# Shaping a nanobody against a bacterial RNA-binding protein

The target is an RNA-binding protein from Oscillospiraceae, or possibly one domain of it.

Target sequence: MAKKKEEAKALLYKGRQLVKRGNVIIYGDACDKYYLRMTILKTKMVEDVEVATYIYIELISSADDKTVKKAERQDMYEALDIGGFWLEEALGAN

Starting nanobody: QVQLQESGGGLVQAGGSLRLSCAASGSDLSGAGMGWYRQAPGKQREFVAISLDGLTFYAGSVKGRFTISRDNAKNTVYLQMNSLEPEDTAVYYCNVNINLREYWGQGTQVTVSA

This is the structural model for those sequences.
């Protein structure tokens, strides 16, 4: 049986979609004015599970796919915290 | 259709441990995005732990104390909760995402007494 090559791996986080493909996570919806892109640059194994330890975070304008804000974090929850804050302010500020 | 059944909640003393289970039926959980959330009285539902495409991460308040895991042969996801504190008291919900569709369990009550 042929396997599908590119199934999205996704979850809802605080009502928005987290979609992971490889080392890139998209948070939000590209149909909105902004979305968040997180690139996992380093990981380590903790008790047989992979944990991100260095994440590059970008708030992206959907109009031209250019980075509006950027940061780096060493923990995925912290990355989502700051990136989620940016996204909510950007979408709420119009 | 896909159904999630949580179990393992209950009353425990501070410093104790509980293991929550979320068994799925109606679909294979291999490769699914999976998570645990909780809602304390008077508060909004908050993130606890996520397992997504081999990546795991936790809310800061539970990091180092809680561990999410899965057993694909049993089609079940777990949350091991150690060093429980009264502030962990909440209804805990299992969440899965299959083919971009979200499913939630009914929740299991965890109560941690001082």
């Amino acid at each position: 049986m042929a396997k599908k090559k590119e199934e999205a791996k996704a979850l809802l986080y605080k009502g928005r979609q987290l979609v992971k493909r490889g080392n890139v996570i998209i948070y939000g919806d590209a149909c909105d004015k902004y979305y968040l892109r997180m690139t996992i640059l380093k990981t380590k194994m903790v008790e047989d599970v992979e944990v991100a330890t260095y994440i590059y975070i970008e708030l992206i304008s959907s109009a031209d796919d250019k980075t509006v804000k950027k940061a780096e974090r060493q923990d995925m929850y912290e990355a989502l915290d700051i990136g989620g804050f940016w996204l909510e302010e950007a979408l709420g500020a119009n | 259709q896909v159904q999630l059944q949580e179990s393992g909640g209950g009353l425990v003393q501070a410093g104790g441990s509980l293991r929550l289970s979320c068994a799925a039926s109606g679909s294979d959980l291999s490769g699914a995005g999976m998570g645990w959330y909780r809602q304390a009285p008077g508060k909004q539902r908050e993130f606890v732990a996520i397992s997504l495409d081999g990546l795991t991460f936790y809310a800061g308040s539970v990091k180092g104390r809680f561990t999410i895991s899965r057993d694909n042969a049993k089609n079940t996801v777990y949350l091991q909760m150690n060093s429980l504190e009264p502030e962990d008291t909440a209804v805990y919900y299992c969440n899965v995402n299959i083919n971009l569709r979200e499913y939630w369990g009914q929740g299991t009550q965890v109560t941690v007494s001082a």

The site spans strands, loops and part of a helix. On the target, L11, L12, I40, V49, M76 and Y77 offer nonpolar surface, interspersed with the charged K9, K20, E50 and D75. The nanobody meets it mainly through CDR2, with help from CDR3 and the framework. Numbering is sequential along each chain and follows no antibody scheme.

All structures and outcomes here come from prediction, and none from experiment. Each step makes one or more replacements in the incumbent, the best design so far, and is judged against it.

## CDR2 and CDR3 along the target's strands

Step 1 makes the replacement I50V, and the modelled interface improves. The binder's isoleucine rests against target L11 and Y13, whereas valine, one carbon smaller, only grazes L11. Elsewhere, binder F57 reaches target Y13, binder L100 reaches target Q17, and the hydrogen bond to the target's L12 backbone passes from binder Y37 to N97. Some CDR2 packing is lost, but the smaller side chain may let the surfaces settle together differently. V50 is carried forward.

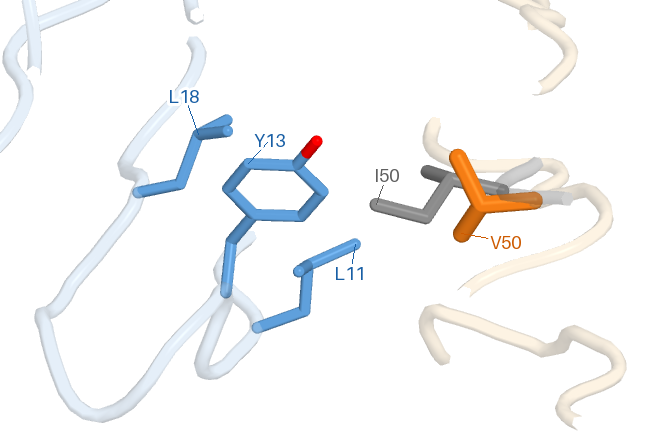
Binder replacement I50V beside target L11, Y13 and L18, with the old side chain in gray, the new one in orange and target residues in blue. Only one of the repeated predictions is pictured each time, with dashes for its possible hydrogen bonds; the text counts only contacts that most of the models share.

Step 2 combines D53Q with A59V and scores about level with the incumbent, which stays. Binder Q53 remains against target K9 but gives up the aspartate's salt bridge and backbone hydrogen bond to target K20. Binder V59 lies on target Y77, as alanine does. The salt bridge appears dispensable, although renewed packing of binder V50 on target L11 could mask a cost.

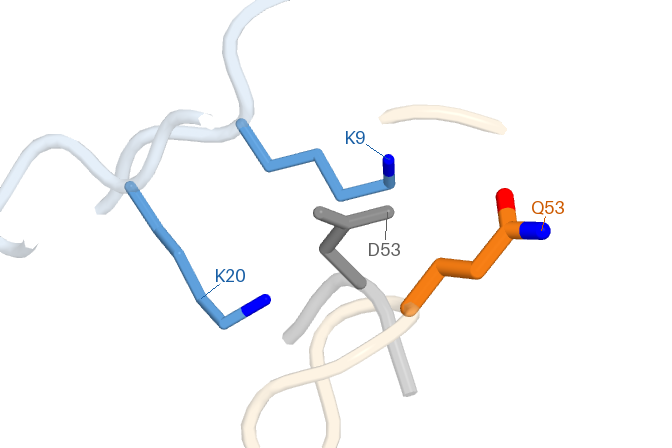
Binder replacement D53Q with target K9 and K20.

Step 3 tries N97R, and predicted affinity decreases sharply. The binder's asparagine fits against target L11 and hydrogen bonds to the backbone of target L12. With arginine, the calculation finds no reliable binding arrangement, so there are no new contacts to interpret. A long, charged side chain probably cannot fit where a short amide approaches the target's main chain. N97 stays.

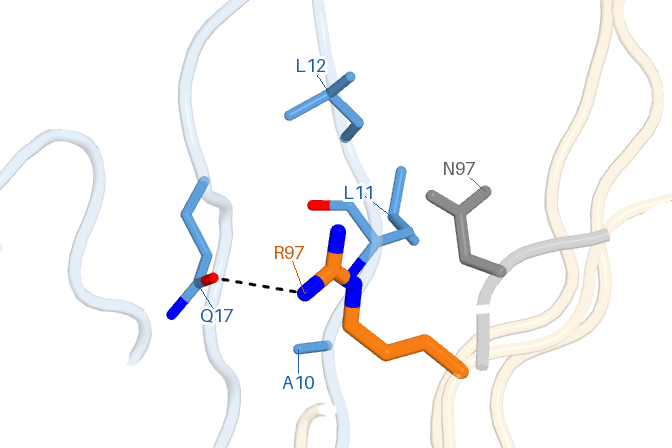
Binder replacement N97R with target A10, L11, L12 and Q17.

Step 4, L52W, is favored by the calculation. Tryptophan keeps the leucine's contacts with target K9, A10 and L11 and extends to L18, K20 and I25. Its broad indole ring plausibly covers nonpolar surface that leucine cannot reach, outweighing the loss of binder D53's backbone hydrogen bond to target K20. W52 joins the incumbent.

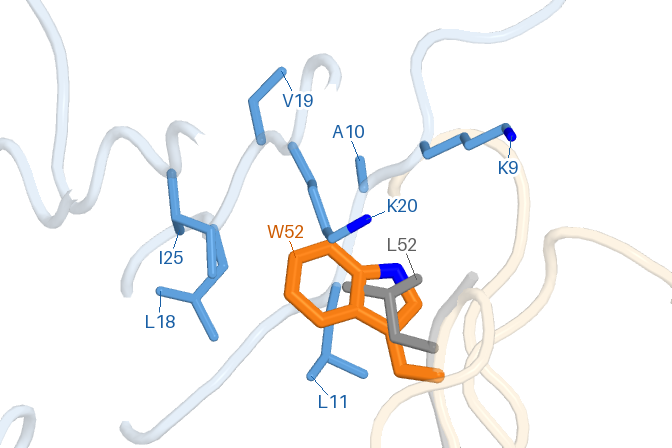
Binder replacement L52W among target K9, A10, L11, L18, K20 and I25.

Step 5 introduces L55K, which scores far below the incumbent. Binder L55 lies against target K20, I40 and E50, while the lysine variant cannot be placed on the target with confidence. Although E50 might seem a partner for a positive charge, that charge would also sit near K20 and the nonpolar I40, a likely source of the penalty. Leucine is retained.

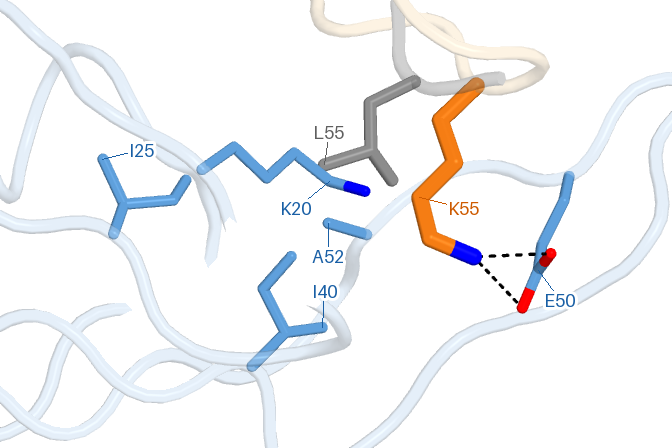
Binder replacement L55K with target K20, I25, I40, E50 and A52.

Step 6 pairs A59F with L100F, and the modelled interface deteriorates greatly. Binder F59 still meets target Y77. Binder F100 keeps the leucine's contact with target A10 but loses Q17. That small difference hardly explains so large a decline. Either ring may be too bulky, but their effects cannot be separated, and neither is kept.

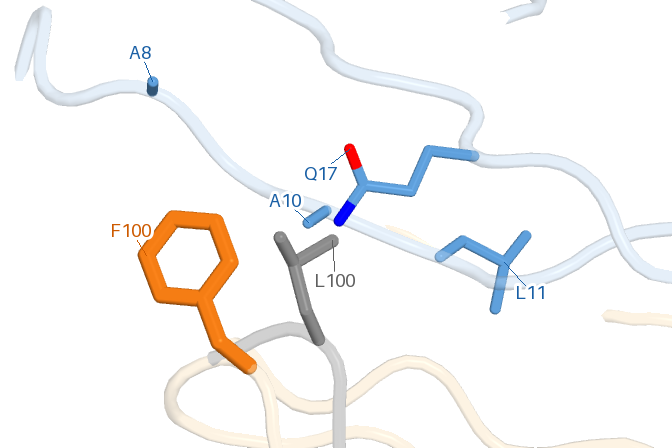
Binder replacement L100F with target A8, A10, L11 and Q17.

## The CDR2 turn and its flanks

Step 7, D53L, is disfavored by the calculation. Leucine touches target K9 and K20 as aspartate does, but cannot form the salt bridge to K20, and binder W52 loses contact with target K9. Since glutamine gives up the same bridge in step 2 without evident harm, the trouble may be a hydrophobic side chain beside these charged lysines. The incumbent stands.

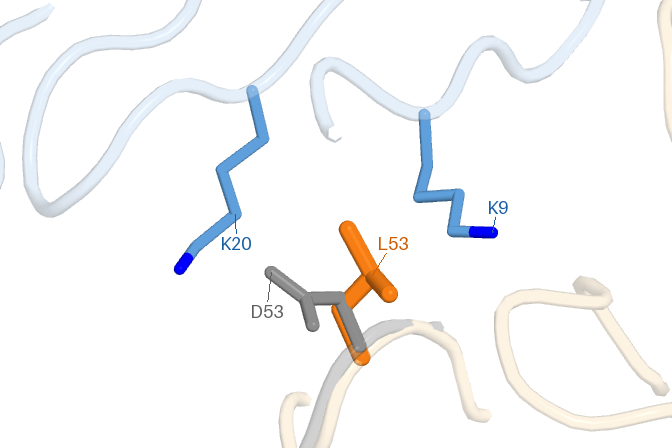
Binder replacement D53L with target K9 and K20.

In step 8, L55F decreases predicted affinity. Phenylalanine preserves the leucine's packing on target K20 and I40 but loses E50. Taken with the lysine result, this suggests that the spot selects for shape as well as nonpolar character, suiting a branched aliphatic group better than a flat ring. Binder L55 again stays.

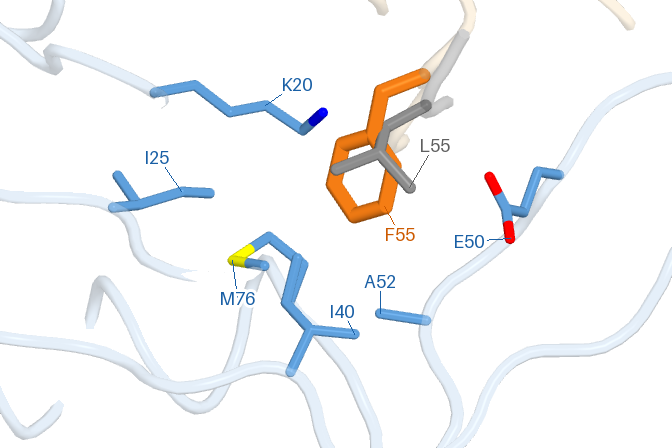
Binder replacement L55F with target K20, I25, I40, E50, A52 and M76.

Step 9 brings D53G and F57I together, and the pair scores above the incumbent. Binder G53 trades the salt bridge for a backbone hydrogen bond to target K20. Binder I57 keeps target M76, leaves Y13 and L80, and picks up Y77. Meanwhile binder W52 gains a hydrogen bond to the target's A10 backbone, and binder L55 shifts from target K20 to V51. Glycine may relax the turn, or isoleucine may suit the helix better, but neither is tested alone. Both are carried forward.

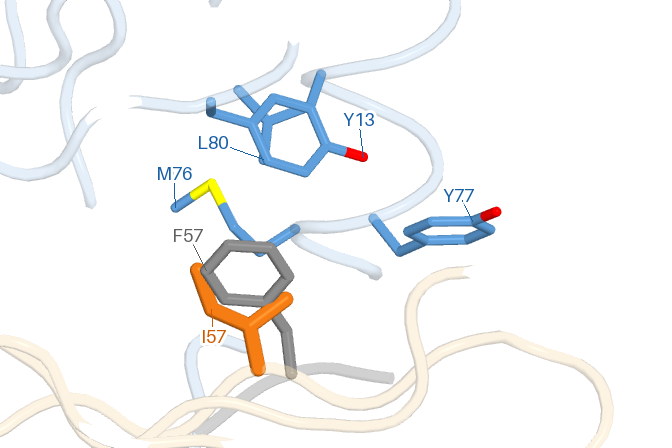
Binder replacement F57I with target Y13, M76, Y77 and L80.

Step 10, G54L with Y58K, is strongly disfavored. Binder position 54 only brushes target E50 before and after, while position 58 keeps a faint contact with target Y77 and loses those with V49 and V51. The clearer losses are nearby: binder W52 parts from target I25 and its bond to A10, and binder G53 no longer bonds to target K20. One or both replacements may distort CDR2, and both are discarded.

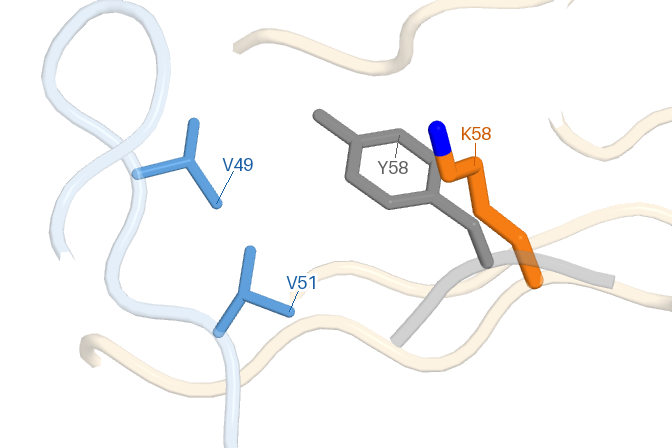
Binder replacement Y58K with target V49 and V51.

## CDR1 and the backbone pairing at target E50

Step 11 makes S30Y and E102R, and predicted affinity falls steeply. Neither serine nor tyrosine at binder position 30 holds a consistent contact with the target, and binder R102 lies on target L12 as glutamate does. Binder W52 loses its bond to target A10, and binder L55 leaves target V51, but the contacts at the replaced positions do not explain the result. The incumbent is unchanged.

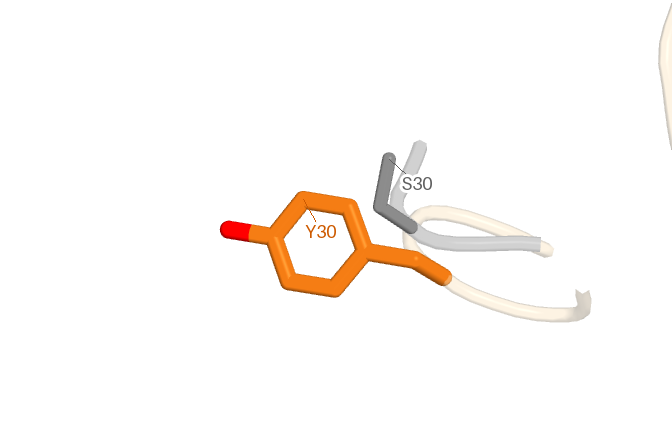
Binder replacement S30Y, with no target residue near enough to be drawn.

Step 12 tests G31D with T56G, and the calculation shows no real preference. Binder D31 turns a glancing contact with target K9 into a salt bridge, but also approaches the like charge of target E7. Binder G56 loses the threonine's packing on target V49 while keeping its backbone hydrogen bond with target E50, which now also pairs with binder G54. Gains and losses seem to cancel, and neither replacement is adopted.

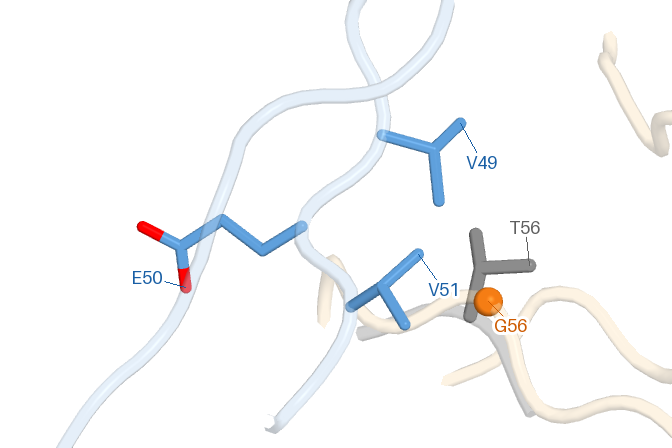
Binder replacement T56G with target V49, E50 and V51.

Step 13 takes T56G alone, and predicted affinity is again about unchanged. The contact with target V49 goes, the bond between binder G54 and target E50 appears, and binder L55 gains target K20 and E50. Against this, binder F47, V50 and W52 lose target Y13, L11 and K9, respectively. The similar outcome implies that G31D adds little in the previous step. The incumbent holds.

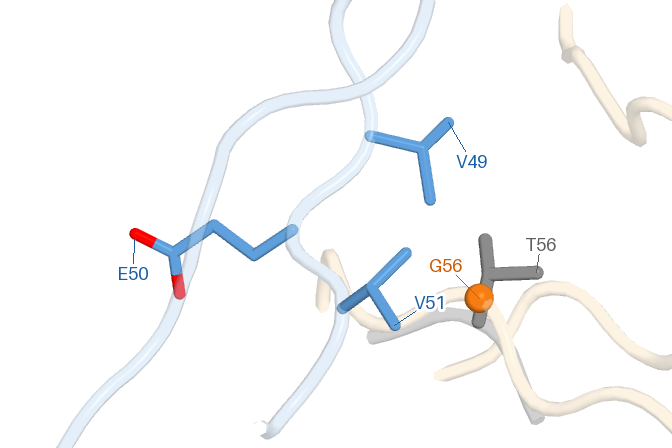
The single binder replacement T56G beside target V49, E50 and V51.

Step 14 couples T56G with Y58F, and the modelled interface improves. Binder G56 again gives up target V49 and keeps its bond to E50. Binder F58 touches the target only lightly, at V51, D75 and Y77, where tyrosine skims V49, V51 and Y77. Farther away, the backbone of binder G31 bonds to target E6 and K9, and binder W52 shifts its packing from target K9 to A8. Because T56G alone is neutral, removing the hydroxyl appears to make the difference, at least alongside G56, perhaps by letting the nanobody reseat. Both replacements enter the incumbent.

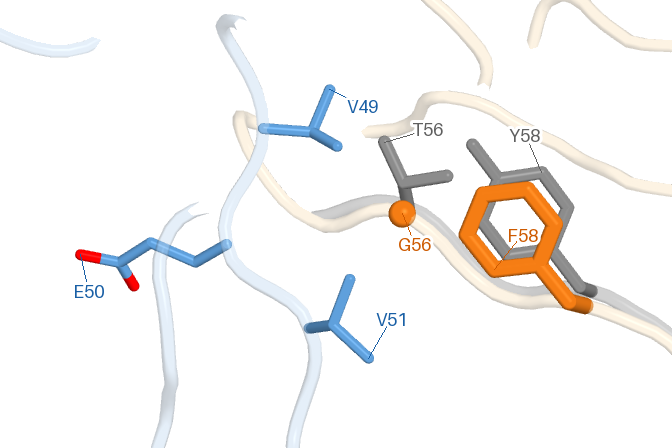
Binder replacements T56G and Y58F with target V49, E50 and V51.

Step 15, F58G, scores below the incumbent. Glycine retains only a marginal contact with target Y77. Binder G31 loses its bonds to target E6 and K9, and binder W52 moves from target A8 back to K9 and A10. The ring therefore seems to support the binding geometry despite making little direct contact. F58 stays.

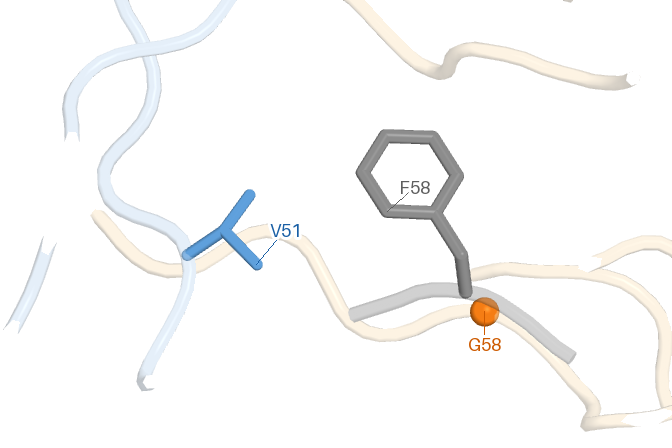
Binder replacement F58G with target V51.

## The rim at CDR1 and CDR3

Step 16 joins L29F to E102L and leaves predicted affinity much as it was. Binder F29 loses the leucine's slight touch on target E6, and binder position 102 only skims target L12 with either side chain. New backbone hydrogen bonds from binder D28 and S30 to target K9 bring no net gain. Both replaced positions look peripheral in this arrangement, and the incumbent remains.

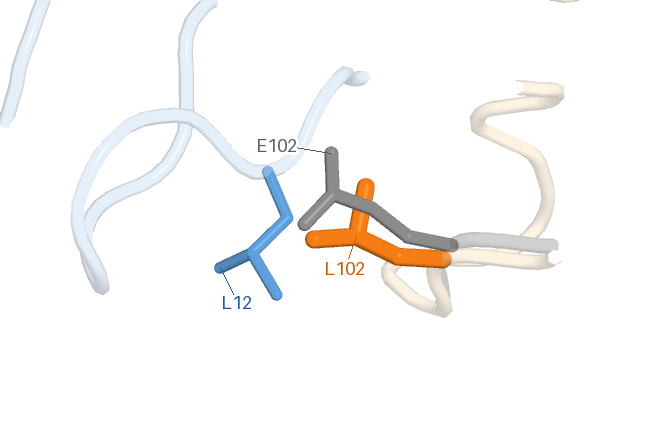
Binder replacement E102L with target L12.

Step 17, L100D, scores on a par with the incumbent. The binder's leucine lies across target A10, L12 and Q17, whereas aspartate exchanges that packing for a hydrogen bond to Q17. Binder D28 and S30 also bond to target K9, and binder F47 regains target Y13. These gains plausibly offset the lost nonpolar contact. L100 is retained.

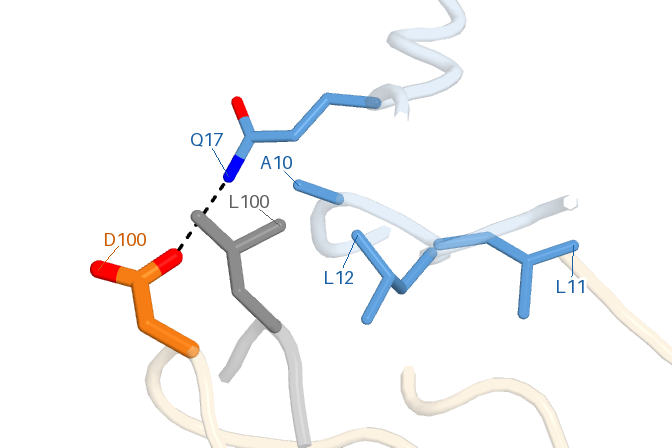
Binder replacement L100D with target A10, L11, L12 and Q17.

## The whole interface

The best design is the one from step 14, carrying I50V, L52W, D53G, T56G, F57I and Y58F. It scores far above the starting nanobody, and its interface is predicted with confidence.

Final nanobody: QVQLQESGGGLVQAGGSLRLSCAASGSDLSGAGMGWYRQAPGKQREFVAVSWGGLGIFAGSVKGRFTISRDNAKNTVYLQMNSLEPEDTAVYYCNVNINLREYWGQGTQVTVSA

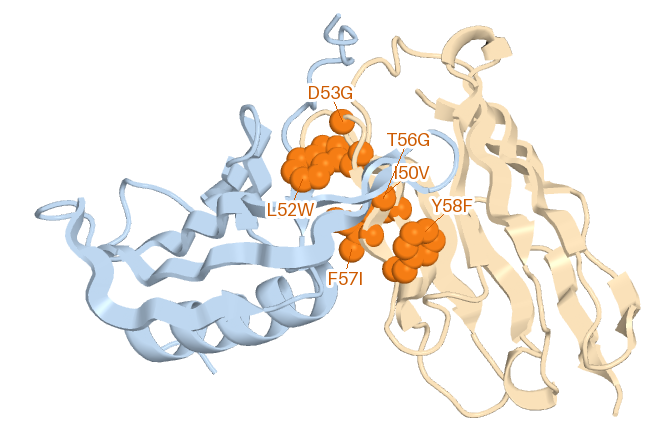
The final complex, with the target in pale blue, the binder in pale orange and side chains that differ from the start as orange spheres.

The predictions favor a binder with a nonpolar center in CDR2. Tryptophan at position 52 spreads over target A8, L11, L18, V19, K20 and I25, leucine at 55 fits against target K20 and I40, and isoleucine at 57 meets the target helix at M76 and Y77. Valine is preferred to isoleucine at binder position 50, and phenylalanine at 58 appears to help indirectly.

Around this center, the favored design relies heavily on backbone hydrogen bonds. In a turn that also has glycine at 53, binder G54 and G56 pair with target E50. Binder G31 bonds to target E6 and K9, and the short amide of binder N97 reaches the backbone of target L12. The framework contributes too, with a salt bridge from K63 to target D75 and contacts from T67, I68 and R70 along target V46 to V49.

The predictions disfavor lysine or phenylalanine at binder position 55, arginine at 97, leucine at 53 and removal of the ring at 58. They also strongly disfavor the pairs A59F with L100F, G54L with Y58K, and S30Y with E102R, though the responsible member of each is unresolved. Added negative charge at binder position 31 or 100 brings no evident benefit. Overall, the calculation favors well-fitted nonpolar side chains and close backbone pairing over additional charges.